Mutational analysis of a minibinder against an HNH domain-containing protein

The target was an HNH domain-containing protein from a marine sediment metagenome, possibly one domain of a larger chain. Its site comprised helical surfaces bearing leucine, tyrosine and arginine side chains, together with neighboring loops, one of them acidic.

Target sequence: MKIRIDPLDKLFSEFIRRRAMVRVGGCERCLTPKVSYKQLQCSHFHGRSRKSVRWDEDNAVGLCYGCHQYLSSHPQEHLEWFKKHIGVSEFENLEGRMRQRGHPDKQLLTLYYKAQLEEIER

Starting binder sequence: RRRRRRRERRRRRLRYLERRLARLIEFLIEQIAELKEKIKDLKSGGGSKKEIKKLEKKIAKLMPELAYAIQKYFSILEEIAELDRQQ

Modelled complex:
């Protein structure tokens, strides 16, 4: 299955990586400092083919290359780390949203992530 | 029992959206207020007409975005109320 690129992907990825810089100043897993969000990757827990959560802020974290690669090849450890990272309650809520069928309101999401990025840049 | 769980999951999803919309609305209101304050300061301080016009253009862009977010917010509240009536 081919996943089409969407303009919202760029906006979302930038938000997630900048959010990681605000949260911890670098990689959210290993805590290695970075000087710029550009040194981070946007790591989805549920893959982008899961449209209901593709642009869900609680479905992604900012990771360095090493952690992103490591977790991708260790699914059980990825699950355990991610659940602990966002918390069990929020993870259960995310799972509920992931199982939802539907088409995300991309206009609203675009406004939301533009607002979130403006808030971070202040 | 299955119907109750499905209604509970839908309510949680609607409340998640509600909180995000409330945050967006609050941000847009604050942005517009800040721009209006900047325009007021520029007008009272003899500021550039070009800069004032630029800020007024920003407000004009934000107003329909705020209206859209508010419309969606009340639509979500109505859906939650409908679920509560189905109790």
């Amino acid at each position: 299955m081919k996943i089409r690129i969407d303009p919202l992907d760029k906006l979302f990825s930038e938000f997630i990586r900048r959010r990681a810089m605000v949260r911890v100043g670098g990689c959210e897993r290993c805590l290695t400092p970075k000087v710029s969000y550009k040194q981070l990757q946007c790591s989805h827990f549920h893959g982008r083919s899961r449209k209901s959560v593709r642009w869900d802020e609680d479905n992604a974290v900012g990771l360095c290359y090493g952690c992103h690669q490591y977790l991708s090849s260790h699914p059980q450890e990825h699950l355990e780390w991610f659940k602990k990272h966002i918390g069990v309650s929020e993870f259960e809520n995310l799972e509920g949203r992931m199982r939802q069928r539907g088409h995300p309101d991309k206009q609203l999401l675009t406004l939301y992530y533009k607002a979130q990025l403006e808030e971070i840049e202040r | 029992r299955r119907r109750r769980r499905r209604r509970e999951r839908r309510r949680r999803r609607l409340r998640y959206l509600e909180r995000r919309l409330a945050r967006l609305i609050e941000f847009l209101i604050e942005q517009i207020a800040e721009l209006k304050e900047k325009i007021k300061d520029l007008k009272s301080g003899g500021g550039s007409k070009k800069e004032i016009k630029k800020l007024e253009k920003k407000i004009a862009k934000l107003m329909p975005e705020l209206a859209y977010a508010i419309q969606k917010y009340f639509s979500i509240l109505e859906e939650i109320a409908e679920l509560d009536r189905q109790q």

All structures and outcomes described here were computed, and none was measured experimentally. The 87-residue binder engaged the target mainly through helix 1, with further contacts from helix 2. Each mutant was built on, and compared with, the best design so far, termed the incumbent. All mutations were in the binder.

The first mutant was p.Arg20Leu + p.Tyr68Asn. Arg20 had formed salt bridges with target Glu57 and Asp58 and a hydrogen bond with Tyr112, while Tyr68 had hydrogen-bonded to target Asp105 and packed against Gln107 and Leu108. Predicted binding was much weaker. The pose shifted, Leu20 lay against target Leu108 and Tyr112, and Asn68 found no stable partner. Lost charge pairing, lost aromatic packing or both could have been responsible.

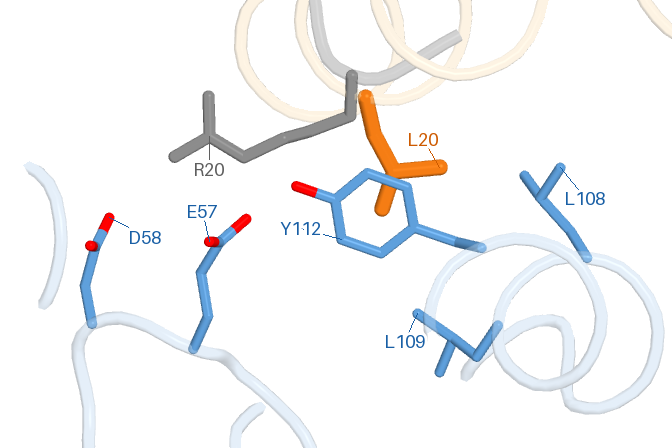
Binder p.Arg20Leu near target Glu57, Asp58, Leu108 and Tyr112, with the old side chain gray, the new one orange and target residues blue. These views use one predicted model apiece and draw its polar contacts as dashes; only those that persist from model to model count as bonds in the text.

In p.Arg23Ala + p.Phe27Trp, the original arginine had hydrogen-bonded to target Tyr112, and the phenylalanine had rested on Ala115, Glu118 and Glu119. The pair was predicted to destabilize the complex greatly. Trp27 kept the packing and added a hydrogen bond to target Glu119, whereas Ala23 made no lasting contact, making the shortened side chain the likelier cause.

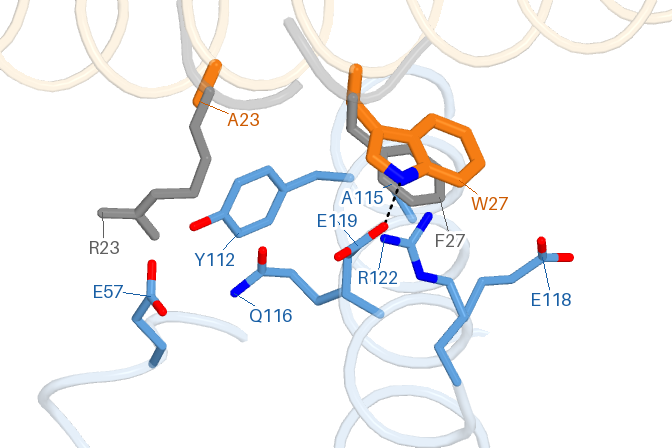
Binder p.Arg23Ala + p.Phe27Trp near target Tyr112, Ala115, Glu118 and Glu119.

Next, p.Glu34Ser + p.Tyr68Thr replaced a glutamate paired with target Arg122 and the tyrosine that met Asp105, Gln107 and Leu108. Predicted affinity was far lower. The binder could not be placed reliably, so no new contacts could be assigned.

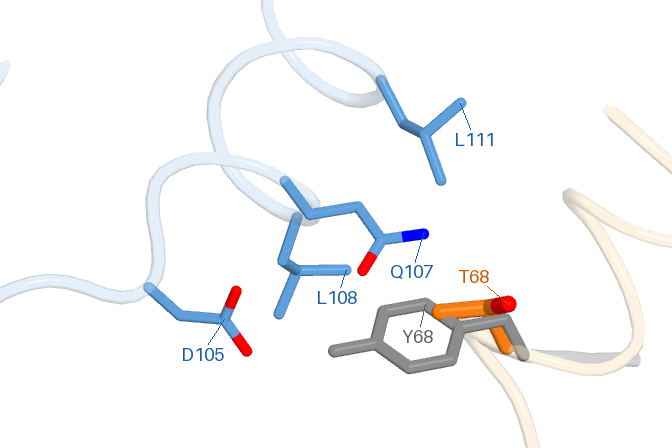
Binder p.Tyr68Thr near target Asp105, Gln107 and Leu108.

The single mutation p.Glu34Arg reversed the charge of the residue that formed a salt bridge with target Arg122. Predicted binding was essentially unchanged. Arg34 lay against Arg122 despite their like charges, suggesting that this peripheral bridge mattered little and that losing Tyr68 better explained the preceding result.

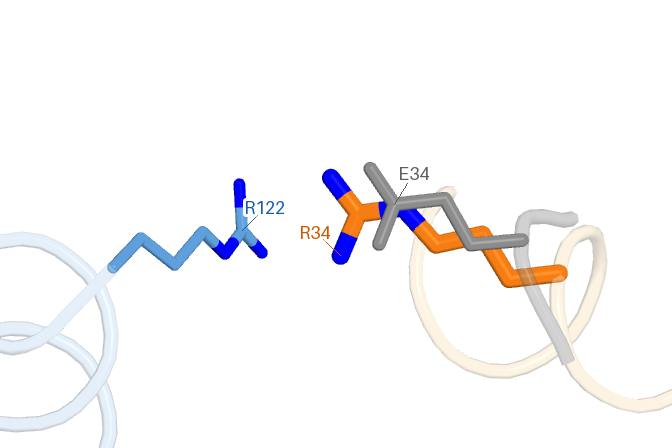
Binder p.Glu34Arg near target Arg122.

The mutant p.Arg9Asp + p.Arg13Lys altered the early part of helix 1. Arg9 had sat close to the likewise positive target Arg99, and Arg13 had packed on target Arg97 and Gln100, hydrogen-bonding to the latter. Predicted binding was stronger, and this mutant became the incumbent. Asp9 formed a salt bridge with Arg99, packed on target Gly96 and Gln100, and made a backbone hydrogen bond with Gln100. Lys13 kept the arginine's packing without its hydrogen bond. Relief of charge repulsion was a plausible reason, although neither mutation was tested alone.

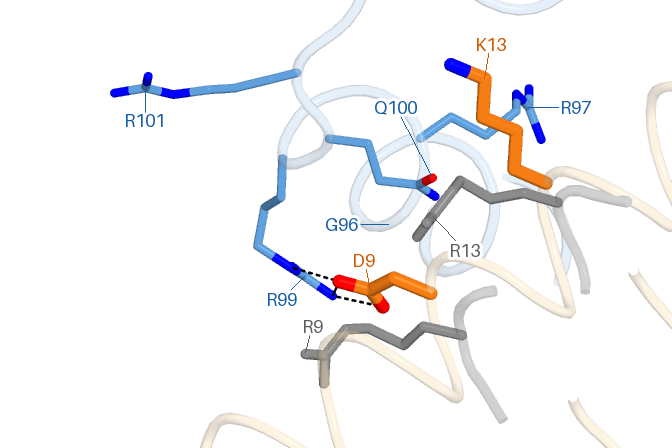
Binder p.Arg9Asp + p.Arg13Lys near target Gly96, Arg97, Arg99 and Gln100.

With p.Asp9Trp + p.Tyr68Glu, the aspartate paired with target Arg99 was exchanged along with the tyrosine bonded to Asp105. Predicted binding was sharply reduced, and no dependable pose emerged. A glutamate might have been repelled by Asp105, but the bulky tryptophan could also have contributed.

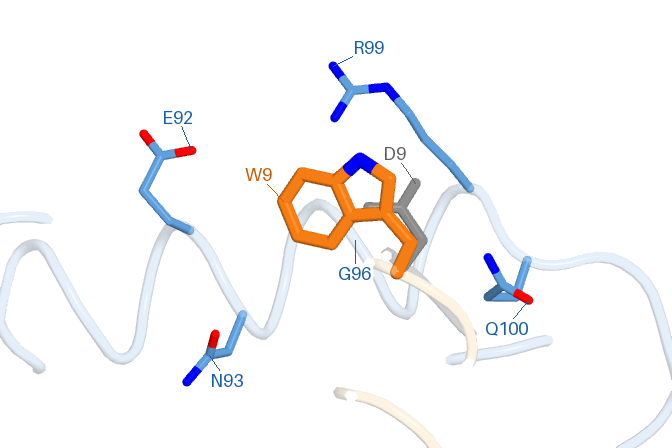
Binder p.Asp9Trp near target Gly96, Arg99 and Gln100.

The combination p.Phe27Tyr + p.Glu34Arg changed the ring over target Ala115, Glu118 and Glu119, and the partner of Arg122. Predicted affinity stayed about the same. Tyr27 preserved the packing and hydrogen-bonded to Glu118, while Arg34 again lay near Arg122. The added hydroxyl brought no evident benefit, perhaps because an exposed glutamate bonds equally well to water.

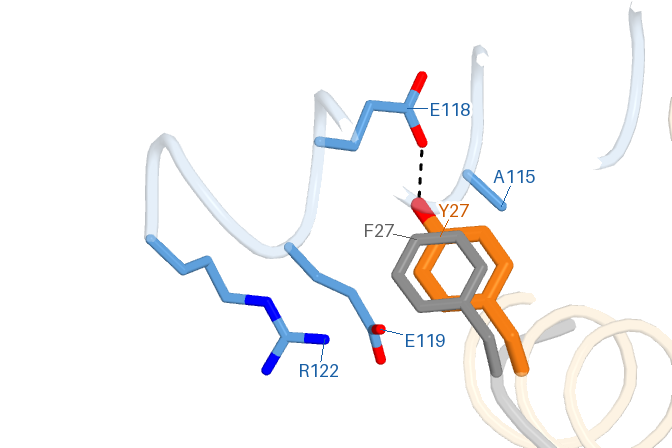
Binder p.Phe27Tyr near target Ala115, Glu118 and Glu119.

On its own, p.Phe27Trp enlarged the same ring over target Ala115, Glu118 and Glu119. It left predicted binding about level with the incumbent. Trp27 retained all these neighbors and hydrogen-bonded to Glu119. This tolerance pointed further to p.Arg23Ala as the cause of the earlier loss, although the background now differed.

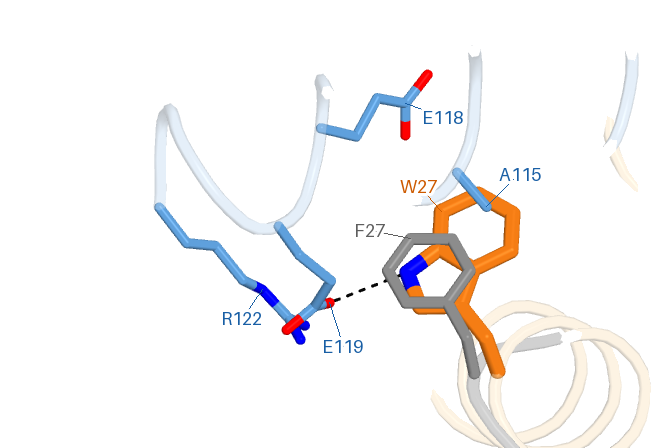
Binder p.Phe27Trp near target Ala115, Glu118 and Glu119.

Near the binder's amino terminus, p.Arg5Asn replaced an arginine that lay against the positive target Arg99. There was no appreciable change in predicted affinity. Asn5 made no persistent contact, so any relief of repulsion may have been offset by lost packing.

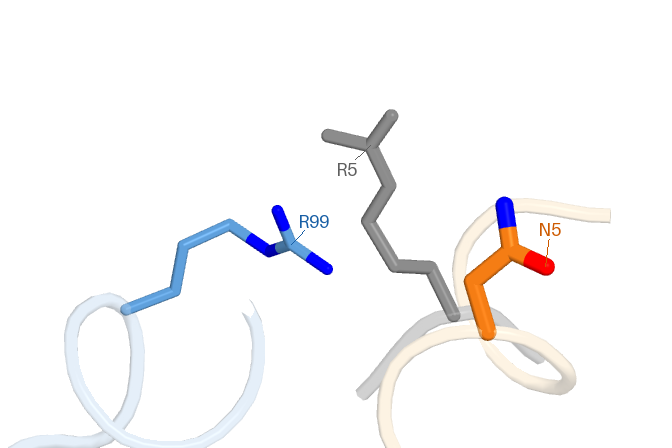
Binder p.Arg5Asn near target Arg99.

In p.Asp9Pro + p.Leu21Tyr, the aspartate had contacted target Gly96, Arg99 and Gln100, and the leucine had packed on Leu108. Predicted binding was much weaker. Pro9 kept only the backbone hydrogen bond with Gln100, and Tyr21 still touched Leu108. Proline, which lacks an amide hydrogen, may have disturbed helix 1, though a poorly accommodated tyrosine hydroxyl could not be excluded.

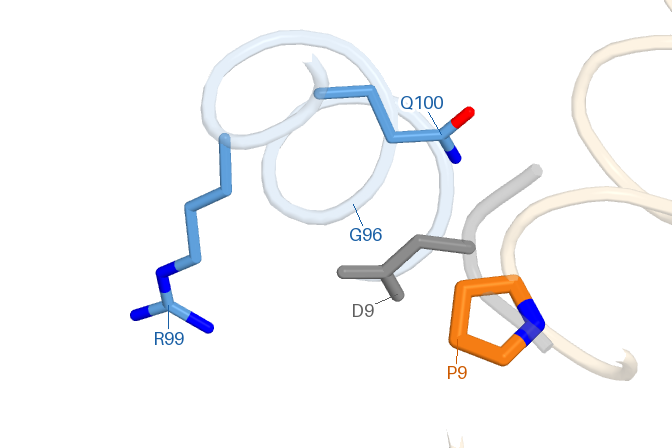
Binder p.Asp9Pro near target Gly96, Arg99 and Gln100.

The mutant p.Tyr16Leu + p.Phe27Trp replaced a tyrosine that hydrogen-bonded to target Asp56 and Asp58 and packed on both and on Arg97, together with the phenylalanine over Ala115, Glu118 and Glu119. Predicted binding was effectively unchanged. Leu16 touched only Arg97, and Trp27 packed on Ala115 and Glu118. The tyrosine's hydrogen bonds thus appeared dispensable, possibly because binder Arg12 gained one with target Asn93.

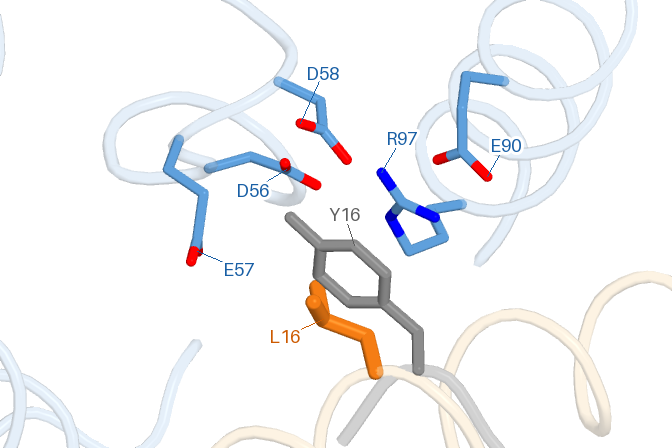
Binder p.Tyr16Leu near target Asp56, Asp58 and Arg97.

Aromatic residues were introduced by p.Asp9Tyr + p.Leu21Phe, where Asp9 had paired with target Arg99 and Leu21 had met Leu108. Predicted affinity was comparable to the incumbent's. Tyr9 lost the salt bridge but kept the packing on target Gly96 and the backbone bond with Gln100, and Phe21 packed on Leu108. Avoiding a positive charge at binder position 9 may therefore have mattered more than supplying a negative one.

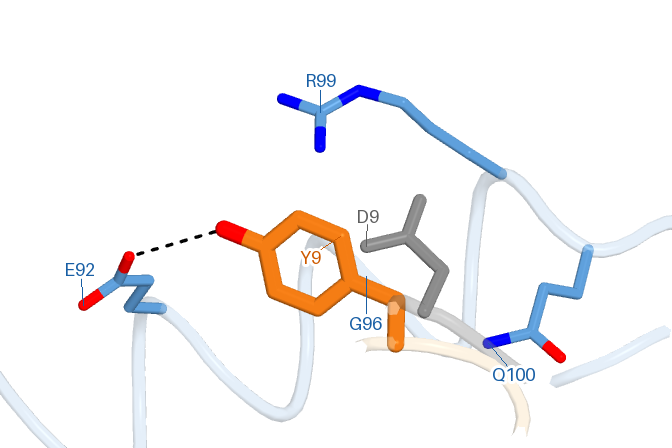
Binder p.Asp9Tyr near target Gly96, Arg99 and Gln100.

In p.Gln31Arg + p.Glu65Trp, the glutamine had only grazed target Glu118 and Arg122, and the glutamate had packed on Leu111. These mutations were predicted to destabilize the complex. Arg31 formed a salt bridge with Glu118, and Trp65 reached target Gln107 as well as Leu111. However, binder Tyr16 lost its contact with target Asp58, and binder Arg20 its bridge to Glu57. The larger side chains may have eased helix 1 away from the acidic loop.

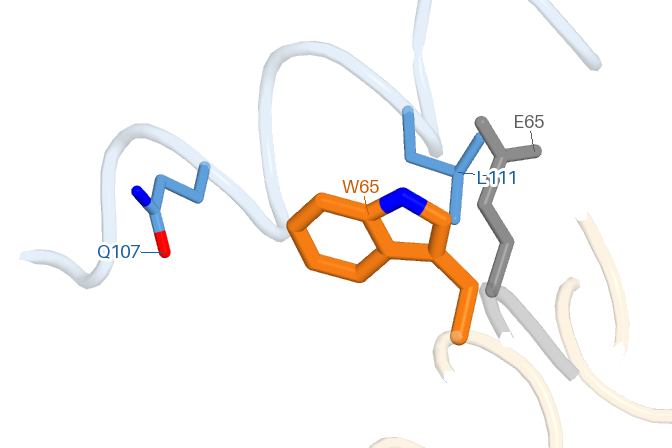
Binder p.Glu65Trp near target Gln107 and Leu111.

The mutation p.Arg10Tyr replaced a side chain that packed on target Gln100. Predicted binding was neither clearly improved nor reduced. Tyr10 made the same contact, which apparently did not require a charge.

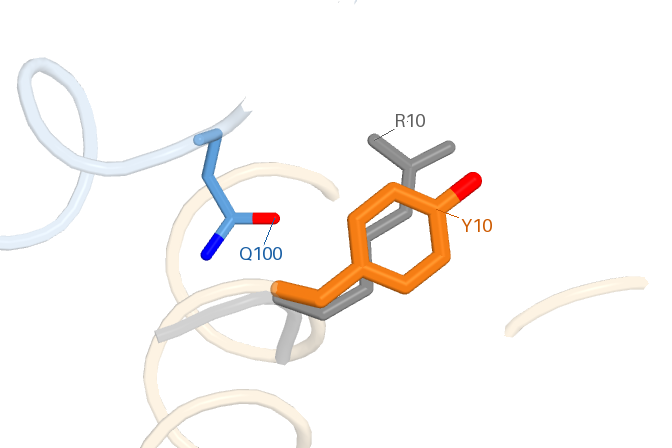
Binder p.Arg10Tyr near target Gln100.

The pair p.Phe27Ile + p.Tyr68Glu replaced the ring over target Ala115, Glu118 and Glu119 and the ring beside Asp105, Gln107 and Leu108. A large drop in predicted affinity followed. Ile27 touched only target Ala115 and Gln116, and Glu68 merely brushed Gln107. The result matched every other replacement of Tyr68, although reduced coverage at binder position 27 may have added to it.

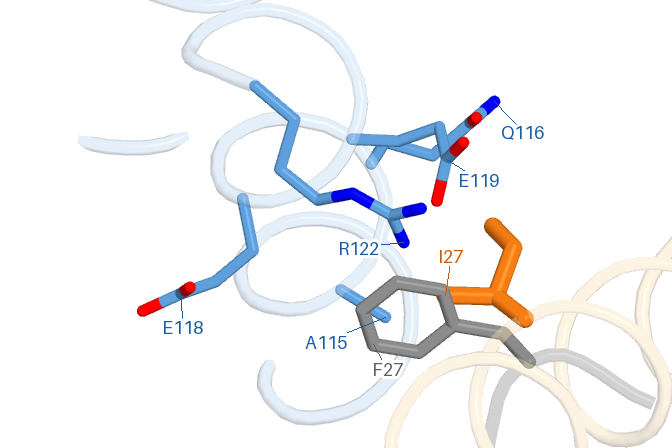
Binder p.Phe27Ile near target Ala115, Gln116, Glu118 and Glu119.

With p.Tyr16Trp, a larger ring replaced the tyrosine that contacted target Asp56, Asp58 and Arg97. The mutation was predicted to stabilize the complex, and it was carried into a new incumbent. Trp16 hydrogen-bonded to both aspartates, packed on Asp56 and Arg97, and newly reached target Leu109. Binder Arg12 also engaged target Asn93. Because leucine had been tolerated here without bonding to the aspartates, the gain probably came from the indole filling the space toward Leu109.

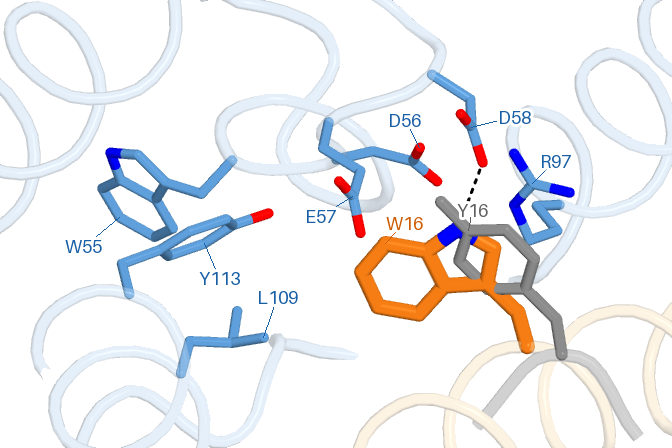
Binder p.Tyr16Trp near target Asp56, Asp58, Arg97 and Leu109.

In p.Asp9Trp + p.Arg20Tyr, Asp9 had paired with target Arg99, while Arg20 had formed salt bridges with Glu57 and Asp58 and packed on Glu57 and Tyr112. Predicted binding was greatly reduced. Trp9 lay against Arg99 and Tyr20 kept the arginine's packing, but neither could form salt bridges. Since tyrosine had been tolerated at binder position 9, losing the charge facing the acidic loop was the likelier cause, though it was not isolated.

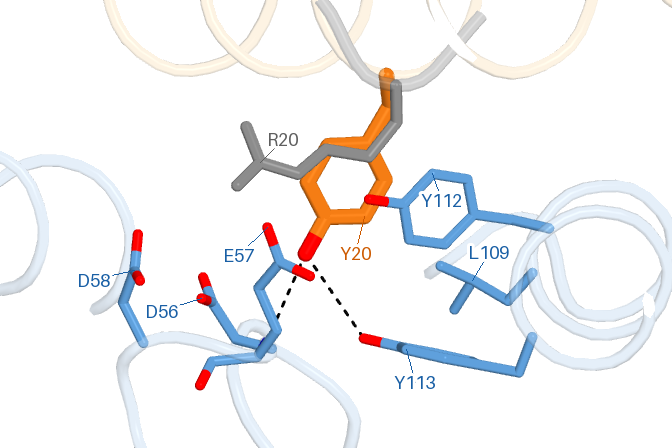
Binder p.Arg20Tyr near target Glu57, Asp58 and Tyr112.

The best design overall carried p.Arg9Asp + p.Arg13Lys + p.Tyr16Trp. Its interface was modelled with confidence, and its predicted binding was much stronger than that of the starting design.

Final binder sequence: RRRRRRREDRRRKLRWLERRLARLIEFLIEQIAELKEKIKDLKSGGGSKKEIKKLEKKIAKLMPELAYAIQKYFSILEEIAELDRQQ

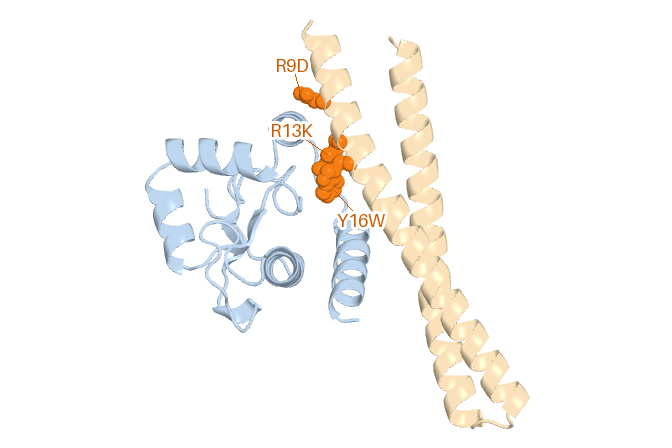
The final complex, with the target pale blue, the binder pale orange and side chains differing from the start shown as orange spheres.

Against this target, the predictions favored a binder with tryptophan at position 16, between target Asp56, Arg97 and Leu109, and arginines at positions 20 and 23, facing the acidic loop and Tyr112. They also favored tyrosine at position 68, bonded to target Asp105 and packed on Gln107 and Leu108. The evidence for positions 20, 23 and 68 came only from double mutants. Nonpolar side chains at binder positions 21 and 24 covered target Leu108, Leu111 and Tyr112, although position 24 was never varied. Phenylalanine, tyrosine and tryptophan all suited position 27, over target Ala115. Near target Arg99, binder Asp9 with Lys13 was preferred to arginines, while positions 5, 10 and 34 accepted the substitutions tried. The predictions argued against shortening or neutralizing binder Arg20 and Arg23, replacing Tyr68 with a small or acidic residue, combining Pro9 with Tyr21, and enlarging positions 31 and 65 together.